# Shaping a nanobody against a bacterial tail assembly chaperone

The starting design is a nanobody that sits with its three CDR loops against the helices of its target, a bacterial tail assembly chaperone, while its framework meets the target's C-terminal tail. All structures and outcomes here are computed predictions, untested by experiment.

Target: MDLNELVVTDAELNVVDSGAWVAPDNAGDLELFVCGMGSKEVRKAAQAKQAAMRAKNRGKELTDEQNHKNGEELLYEVVLKDWRGLKQDGKDVPYSKEKAKELITSRNFKRFSELVFECASKIDGDAKAFVEAATKN

Starting nanobody: DVQLVESGGGLVQAGGSLRLSCAASGFTFSDYSMYWGRQAPGKGREWVSGIRYWDGSAYYADSVKGRFTISRDNAKNTLYLQMNNLKPEDTALYYCARRSDGGGFSFYWGQGTQVTVSS

A model of the two together, with the target as the first chain:
Amino acid sequence: MDLNELVVTDAELNVVDSGAWVAPDNAGDLELFVCGMGSKEVRKAAQAKQAAMRAKNRGKELTDEQNHKNGEELLYEVVLKDWRGLKQDGKDVPYSKEKAKELITSRNFKRFSELVFECASKIDGDAKAFVEAATKN
Amino acid sequence: DVQLVESGGGLVQAGGSLRLSCAASGFTFSDYSMYWGRQAPGKGREWVSGIRYWDGSAYYADSVKGRFTISRDNAKNTLYLQMNNLKPEDTALYYCARRSDGGGFSFYWGQGTQVTVSS
């Protein structure tokens, strides 16, 4: 056996950060290319968005609406990187950041963002931390 | 206001079972996907399971797949987690969650119910 056959790349060691193609359950041929919610890129982007909003708020806590907006932006800017097998009226819908933004921010497509979350959760695996914008109760 | 109240936790020996419940109020339960998360001492909160509101599909973290079953009863506004073949590493505070409105990673969480699995 050659040692090169035993090499695991940095990308394979860190699928959470590099991302992978994931099929959500019961979604036909749809696959999403996502990184994990605990990825380094998501954590850095979340911290940057919180810092920017706190500066806008003069140091005060983010409102629920601001947290919601930050959460959407994290999904379409960072977490969701590609898709395949998405159709509308029988035609392929190609991936773009602009289309991802449209689907994730539209109330009519709220199920799409849940599929993005589901796929990212599968990438994170057993012990990965949630990225949490708000807790209420 | 959205309220989520977990119950059913306790002390159980390894190999045992528990069923957690989450009573939901303040929103139309059947219109929202629901989730379980957990947090072990000294660790971050991790995702455990989710169940979709529109088709009832359930999905699980690899560490609990085959042992845990999420379910919901929309008539009772209640989410369940059946936990079988419990292991010491399942020891954690278990939280019920609902996504906030919109497409973000924001969640409403309950206060949690403690599950302790002794060896």
């Amino acid at each position: 056996m050659d040692l090169n056959e035993l090499v695991v790349t940095d990308a394979e060691l860190n699928v959470v950060d590099s991302g992978a193609w994931v099929a959500p359950d019961n979604a036909g041929d749809l696959e999403l290319f996502v990184c994990g919610m605990g990825s380094k890129e998501v954590r850095k982007a979340a911290q940057a968005k919180q810092a920017a909003m706190r500066a806008k708020n003069r140091g005060k806590e983010l409102t629920d609406e601001q947290n919601h907006k930050n959460g959407e932006e994290l999904l379409y800017e960072v977490v969701l990187k590609d898709w395949r097998g998405l159709k509308q009226d029988g035609k392929d819908v190609p991936y773009s950041k602009e289309k991802a933004k449209e689907l994730i921010t539209s109330r009519n497509f709220k199920r799409f963002s849940e599929l993005v979350f589901e796929c990212a959760s599968k990438i994170d695996g057993d012990a990965k931390a949630f990225v949490e914008a708000a807790t209420k109760n | 206001d959205v309220q989520l109240v977990e119950s059913g936790g306790g002390l159980v020996q390894a190999g045992g079972s528990l069923r957690l419940s989450c009573a939901a109020s303040g929103f139309t339960f059947s219109d929202y996907s629901m989730y379980w998360g957990r947090q072990a001492p000294g660790k971050g909160r991790e995702w455990v399971s989710g169940i979709r509101y529109w088709d009832g599909s359930a999905y699980y973290a690899d560490s609990v797949k085959g042992r845990f079953t999420i379910s919901r009863d929309n008539a009772k506004n209640t989410l369940y987690l059946q936990m079988n073949n419990l292991k010491p590493e399942d020891t954690a505070l278990y939280y019920c969650a609902r996504r906030s409105d919109g497409g973000g990673f924001s969640f409403y969480w309950g206060q949690g119910t403690q599950v302790t699995v002794s060896s």

Numbering runs sequentially along each chain, not by an antibody scheme. CDR1 and CDR2 face the target helix around E114 and E118, and CDR3 reaches a hydrophobic patch around target M37 and L75. Each trial makes swaps in the template, the best nanobody so far. Residues belong to the binder unless marked as the target's.

## Trial 1: S33Q + Y53E

Q: S33 in CDR1 hydrogen-bonds to target E114, while Y53 in CDR2 rests against target K110 and R111, hydrogen-bonding to the latter. What do glutamine and glutamate do here?

A: They are predicted to impair binding. No reliable pose emerges, so contacts cannot explain why.

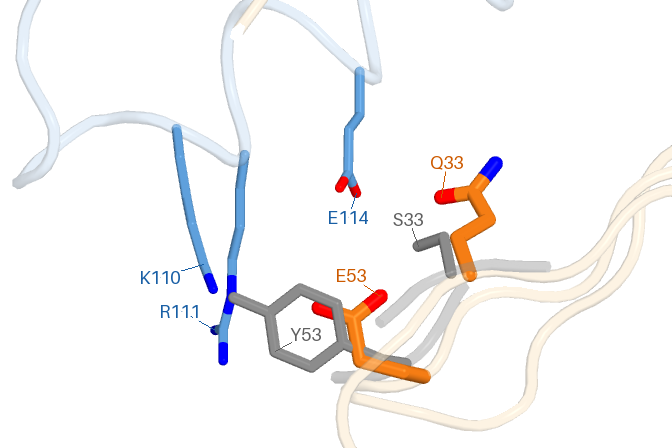
S33Q and Y53E near target K110, R111 and E114, with old side chains gray, new ones orange and target residues blue. These views use one predicted model apiece and draw its polar contacts as dashes; the text goes by what most predictions agree on, which may be fewer bonds.

## Trial 2: D31Q + F105V

Q: D31 in CDR1 grazes target K110, and F105 in CDR3 nestles among target M37, L75, V79, F117 and V131. What follows from glutamine and valine?

A: Predicted binding is about the same, and the template stays. Q31 still grazes target K110. V105 touches target M37, G71, L75 and V131, suggesting that a smaller hydrophobic group can serve this patch.

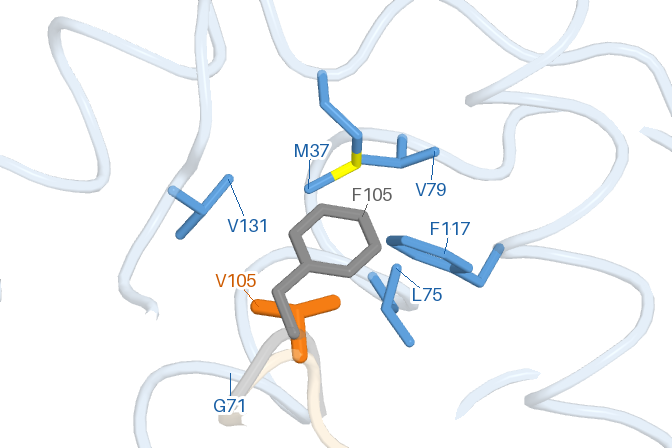
F105V among target M37, G71, L75, V79, F117 and V131.

## Trial 3: F107R

Q: F107 in CDR3 leans on target F117. What if it becomes a positively charged arginine?

A: The modelled interaction gets weaker. The pose shifts, and R107 forms a salt bridge with target D64 and touches target N67. The ion pair probably fails to repay the lost aromatic packing and the disturbance elsewhere.

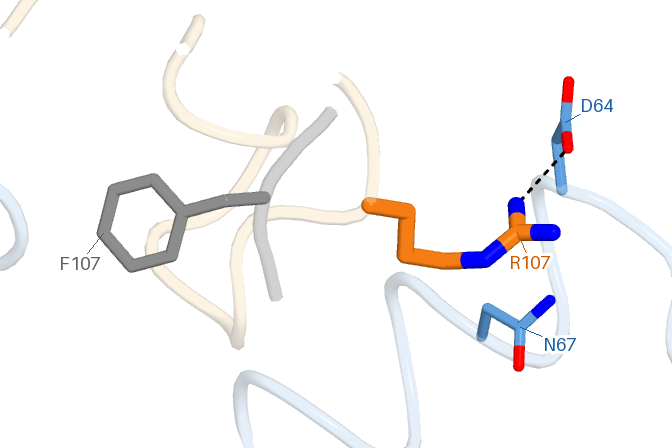
F107R near target D64 and N67, with the old binder laid onto the new pose.

## Trial 4: R52N + Y53E

Q: R52 in CDR2 forms a salt bridge with target E118 and a hydrogen bond to the backbone of target D25. Y53 meets target K110 and R111. How do asparagine and glutamate fare?

A: The pair is predicted to impair binding severely, leaving no trustworthy pose. Making the loop more negative beside acidic target residues is a plausible cause, though neither swap is isolated.

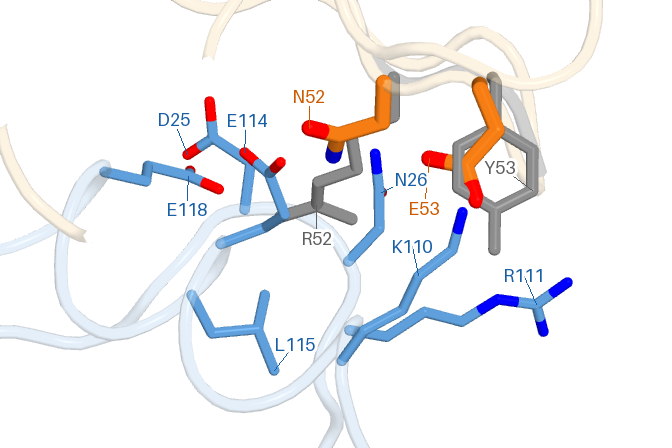
R52N and Y53E near target D25, K110, R111 and E118.

## Trial 5: R99P + D101S

Q: In CDR3, R99 hydrogen-bonds to target S113 and touches target E114, while the D101 backbone bonds to target H68. What happens with proline and serine?

A: The modelled interaction gets much weaker, and the binder's placement is uncertain. Proline cannot reproduce arginine's hydrogen bonding and may distort the loop, but D101S could also contribute.

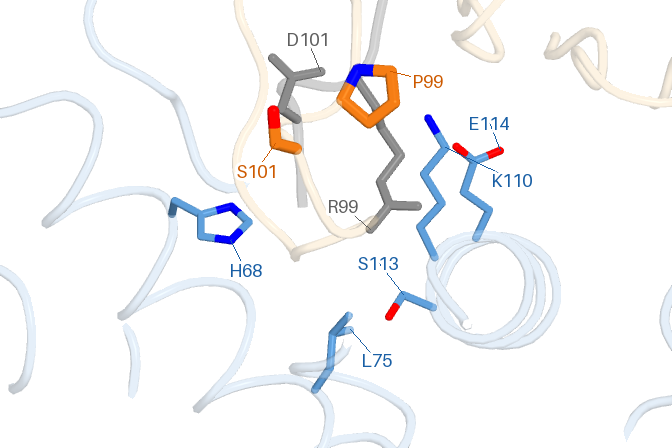
R99P and D101S near target H68, S113 and E114.

## Trial 6: W54Y + G104F

Q: W54 in CDR2 covers target R111, E114 and L115, and G104 in CDR3 skims target H68, G71, E72 and L75. What comes of tyrosine and phenylalanine?

A: Together they are predicted to impair binding. F104 reaches target M37, G71, L75 and F117, but Y54 loses target L115, and CDR2 loses hydrogen bonds to target R111 and N26. These losses may outweigh the added packing.

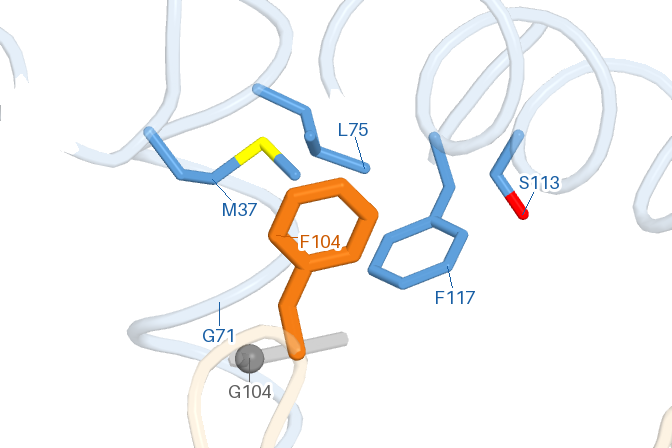
G104F near target M37, G71, L75 and F117, with the old binder laid onto the new pose.

## Trial 7: S33R + W54I

Q: S33 bonds to target E114, and W54 spans target R111, E114 and L115. How about arginine and isoleucine?

A: A much weaker modelled interaction results, without a dependable pose. Arginine may fit poorly despite the nearby acids, or isoleucine may be a poor substitute for tryptophan's broad ring.

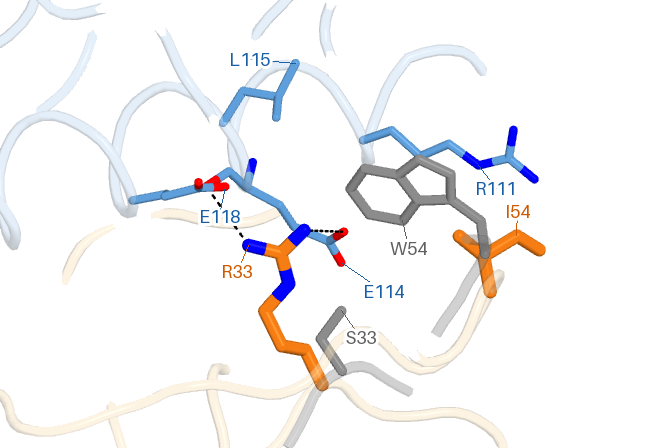
S33R and W54I near target R111, E114, L115 and E118.

## Trial 8: S33Y + Y53D

Q: S33 bonds to target E114, and Y53 lies against target K110 and R111. What do tyrosine and aspartate bring?

A: They are predicted to improve binding, and both enter the template. Y33 lies along target E114 and E118, hydrogen-bonding to the latter, while D53 makes no lasting contact. Nearby Y35 gains a hydrogen bond to target E114. Tyrosine's longer reach may explain the gain, but the swaps are not tested separately.

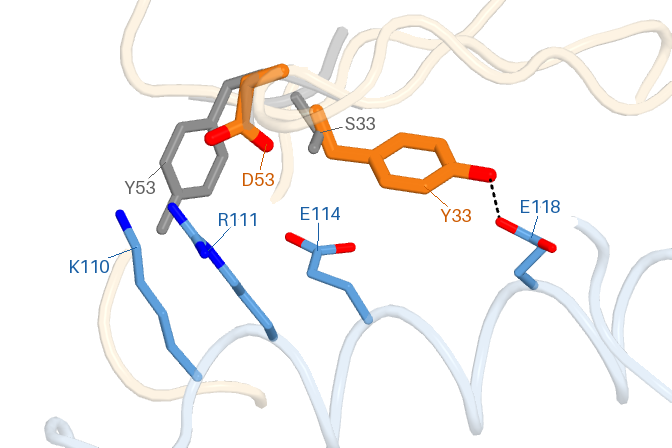
S33Y and Y53D near target K110, R111, E114 and E118.

## Trial 9: Y33Q + F105A

Q: Y33 contacts target E114 and E118, and F105 now sits among target M37, L74, L75, V79 and V131. What if they become glutamine and alanine?

A: The modelled interaction gets far weaker. Q33 keeps only target E114, while A105 touches target L75 and makes a backbone hydrogen bond with target G71. Reduced packing at either site could be responsible.

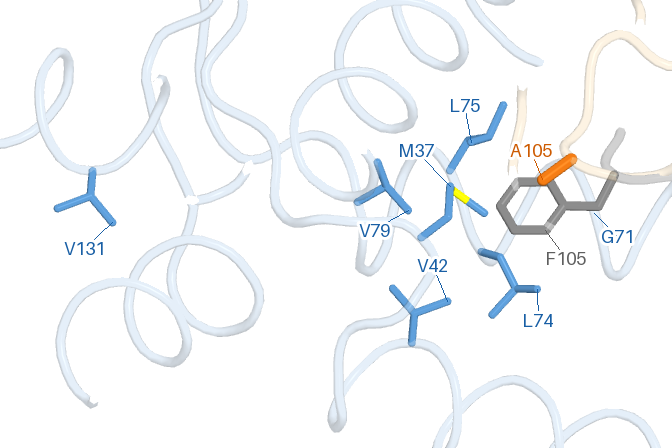
F105A among target M37, G71, L74, L75, V79 and V131.

## Trial 10: W54Y + Y108Q

Q: W54 still covers target R111, E114 and L115, while Y108 in CDR3 brushes target K136. How do tyrosine and glutamine compare?

A: They are predicted to impair binding greatly. Y54 retains only target R111, and Q108 has no persistent partner, although D53 gains a salt bridge with target R111. As in trial 6, the smaller ring covers less helix, which may account for part of the loss.

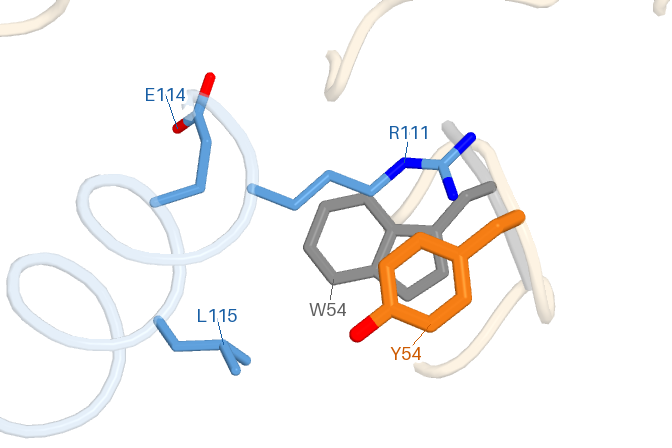
W54Y near target R111, E114 and L115.

## Trial 11: D31Q

Q: D31 now hydrogen-bonds through its backbone to target K110. What does glutamine do on its own?

A: Predicted binding is essentially unchanged, so the template keeps D31. Q31 makes the same bond, presumably because a backbone contact depends little on the side chain.

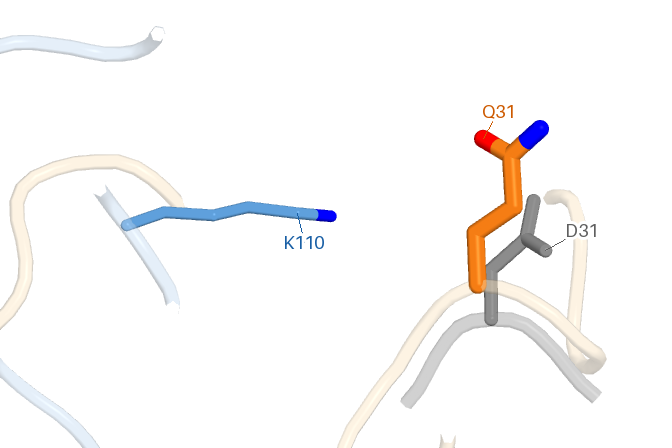
D31Q beside target K110.

## Trial 12: F107L

Q: F107 rests on target F117. What if it becomes leucine?

A: The modelled interaction gets stronger, and L107 joins the template. It leaves target F117 for the tail, touching target A133 and hydrogen-bonding through its backbone to target T135. Framework R45 gains a backbone bond with target V131, and D62 a salt bridge with target K122. A compact hydrophobic residue may let the tail settle in a way that phenylalanine and arginine do not.

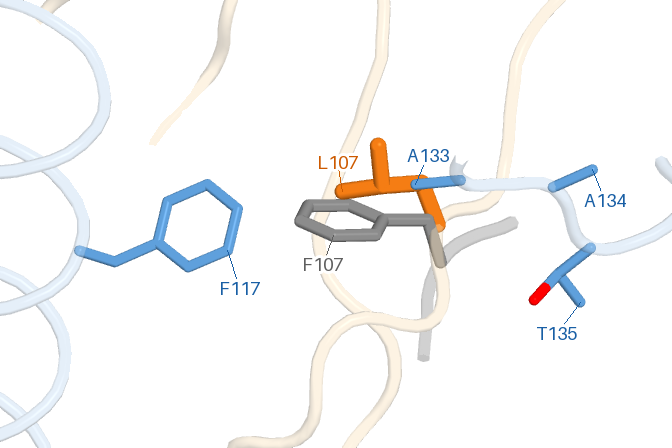
F107L near target F117, A133, A134 and T135.

## Trial 13: G104R + F105Y

Q: G104 lightly contacts target H68, G71, E72 and F117, and F105 presses against target M37, V42, L74 and L75. What do arginine and tyrosine change?

A: They are predicted to impair binding sharply. The pose shifts, with R104 touching target K110 and bonding to target S113, and Y105 meeting target M37, G71 and F117. Added bulk and polarity may displace the binder, as framework contacts with target S121, G125 and V131 are lost.

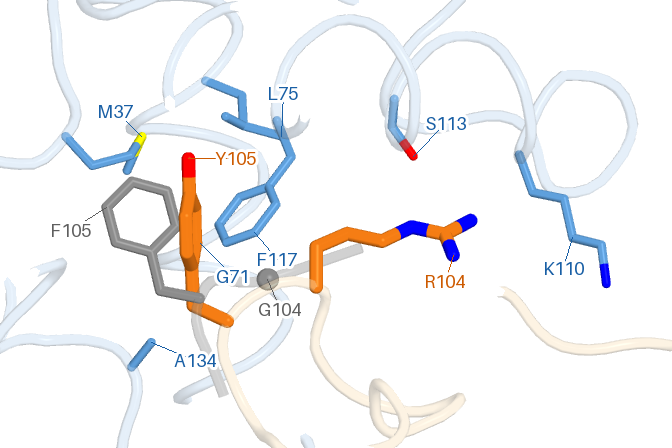
G104R and F105Y near target M37, G71, K110, S113 and F117.

## Trial 14: Y35N + Y59R

Q: Y35 in CDR1 leans on target F117, and Y59 in CDR2 lies along target E118, S121 and K122. What happens with asparagine and arginine?

A: The modelled interaction weakens. R59 forms a salt bridge with target E118 but loses target S121. N35 hardly reaches target F117, and framework W47 loses it too. The lost packing probably costs more than the charge pair supplies.

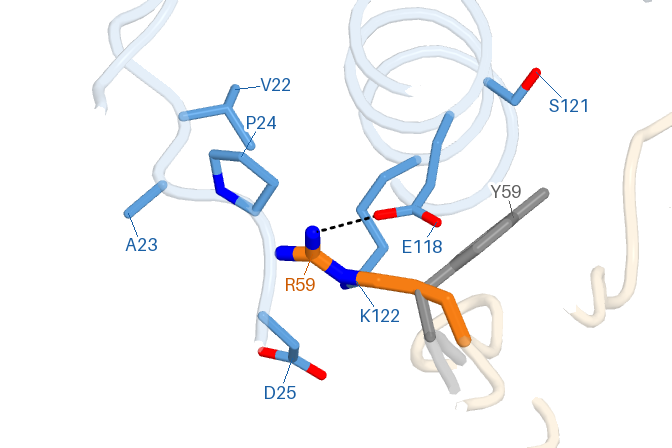
Y59R near target D25, E118, S121 and K122.

## Trial 15: D53Y + S106E

Q: D53 has no regular target partner, and S106 in CDR3 just brushes target T135. How do tyrosine and glutamate fare?

A: The pair is predicted to improve binding and is carried into the template. The restored Y53 rests against target K110 and E114, while E106 reaches target N67 and K136. Both add packing, so either may contribute. The nearby lysine may suit glutamate, though no salt bridge appears.

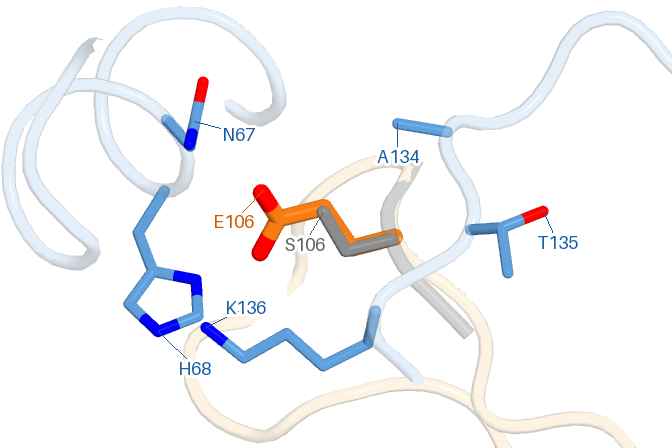
S106E near target N67, T135 and K136.

## Trial 16: R99W

Q: R99 hydrogen-bonds to the side chain and backbone of target S113, forms a salt bridge with target E114 and touches target F117. What does tryptophan do here?

A: The modelled interaction becomes much weaker, and R99 stays. W99 keeps only target F117, suggesting that packing alone cannot replace arginine's charge and hydrogen bonds.

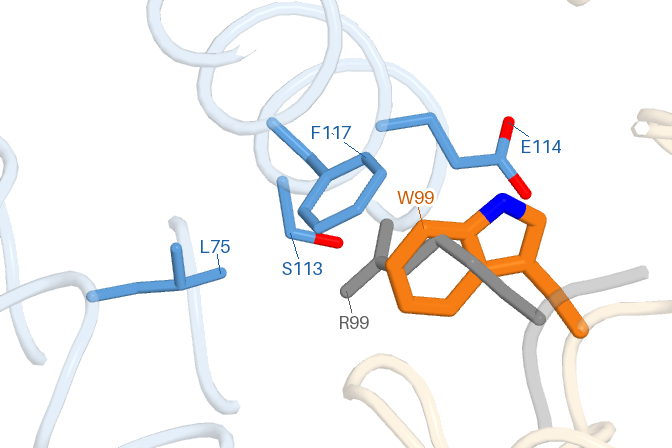
R99W near target L75, S113, E114 and F117.

## The resulting design: S33Y + S106E + F107L

The best design comes from trial 15 and is predicted to bind far better than the start, with a confidently modelled interface. Position 53 is back to its original tyrosine.

Final nanobody: DVQLVESGGGLVQAGGSLRLSCAASGFTFSDYYMYWGRQAPGKGREWVSGIRYWDGSAYYADSVKGRFTISRDNAKNTLYLQMNNLKPEDTALYYCARRSDGGGFELYWGQGTQVTVSS

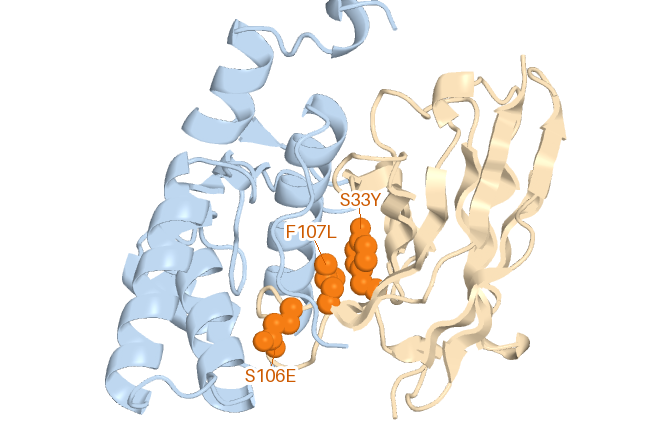
The whole final complex, with the target pale blue, the binder pale orange and the side chains of S33Y, S106E and F107L as orange spheres.

## What this target wants from a binder

Along the target helix from K110 to K122, the predictions favor aromatic rings combined with well-placed arginines. Y33, Y53, W54 and Y59 cover its charged side chains, while Y35 and W47 meet target F117. R52 pairs with target E118 and R99 with target E114, though only R99 is tested alone.

The patch around target M37 and L75 appears to favor a hydrophobic residue at binder position 105, with phenylalanine retained and valine tolerated. At the target's tail, the predictions favor leucine at binder position 107, alongside backbone bonds from R45 and W109 and possibly glutamate at 106.

They argue against arginine at 107 and replacing R99. Less certainly, because the swaps come in pairs, they disfavor removing R52, shrinking W54 or Y35, glutamine or arginine at 33, bulk at 104, and alanine or tyrosine at 105. A new salt bridge does not guarantee stronger predicted binding, especially when packing is lost along the way.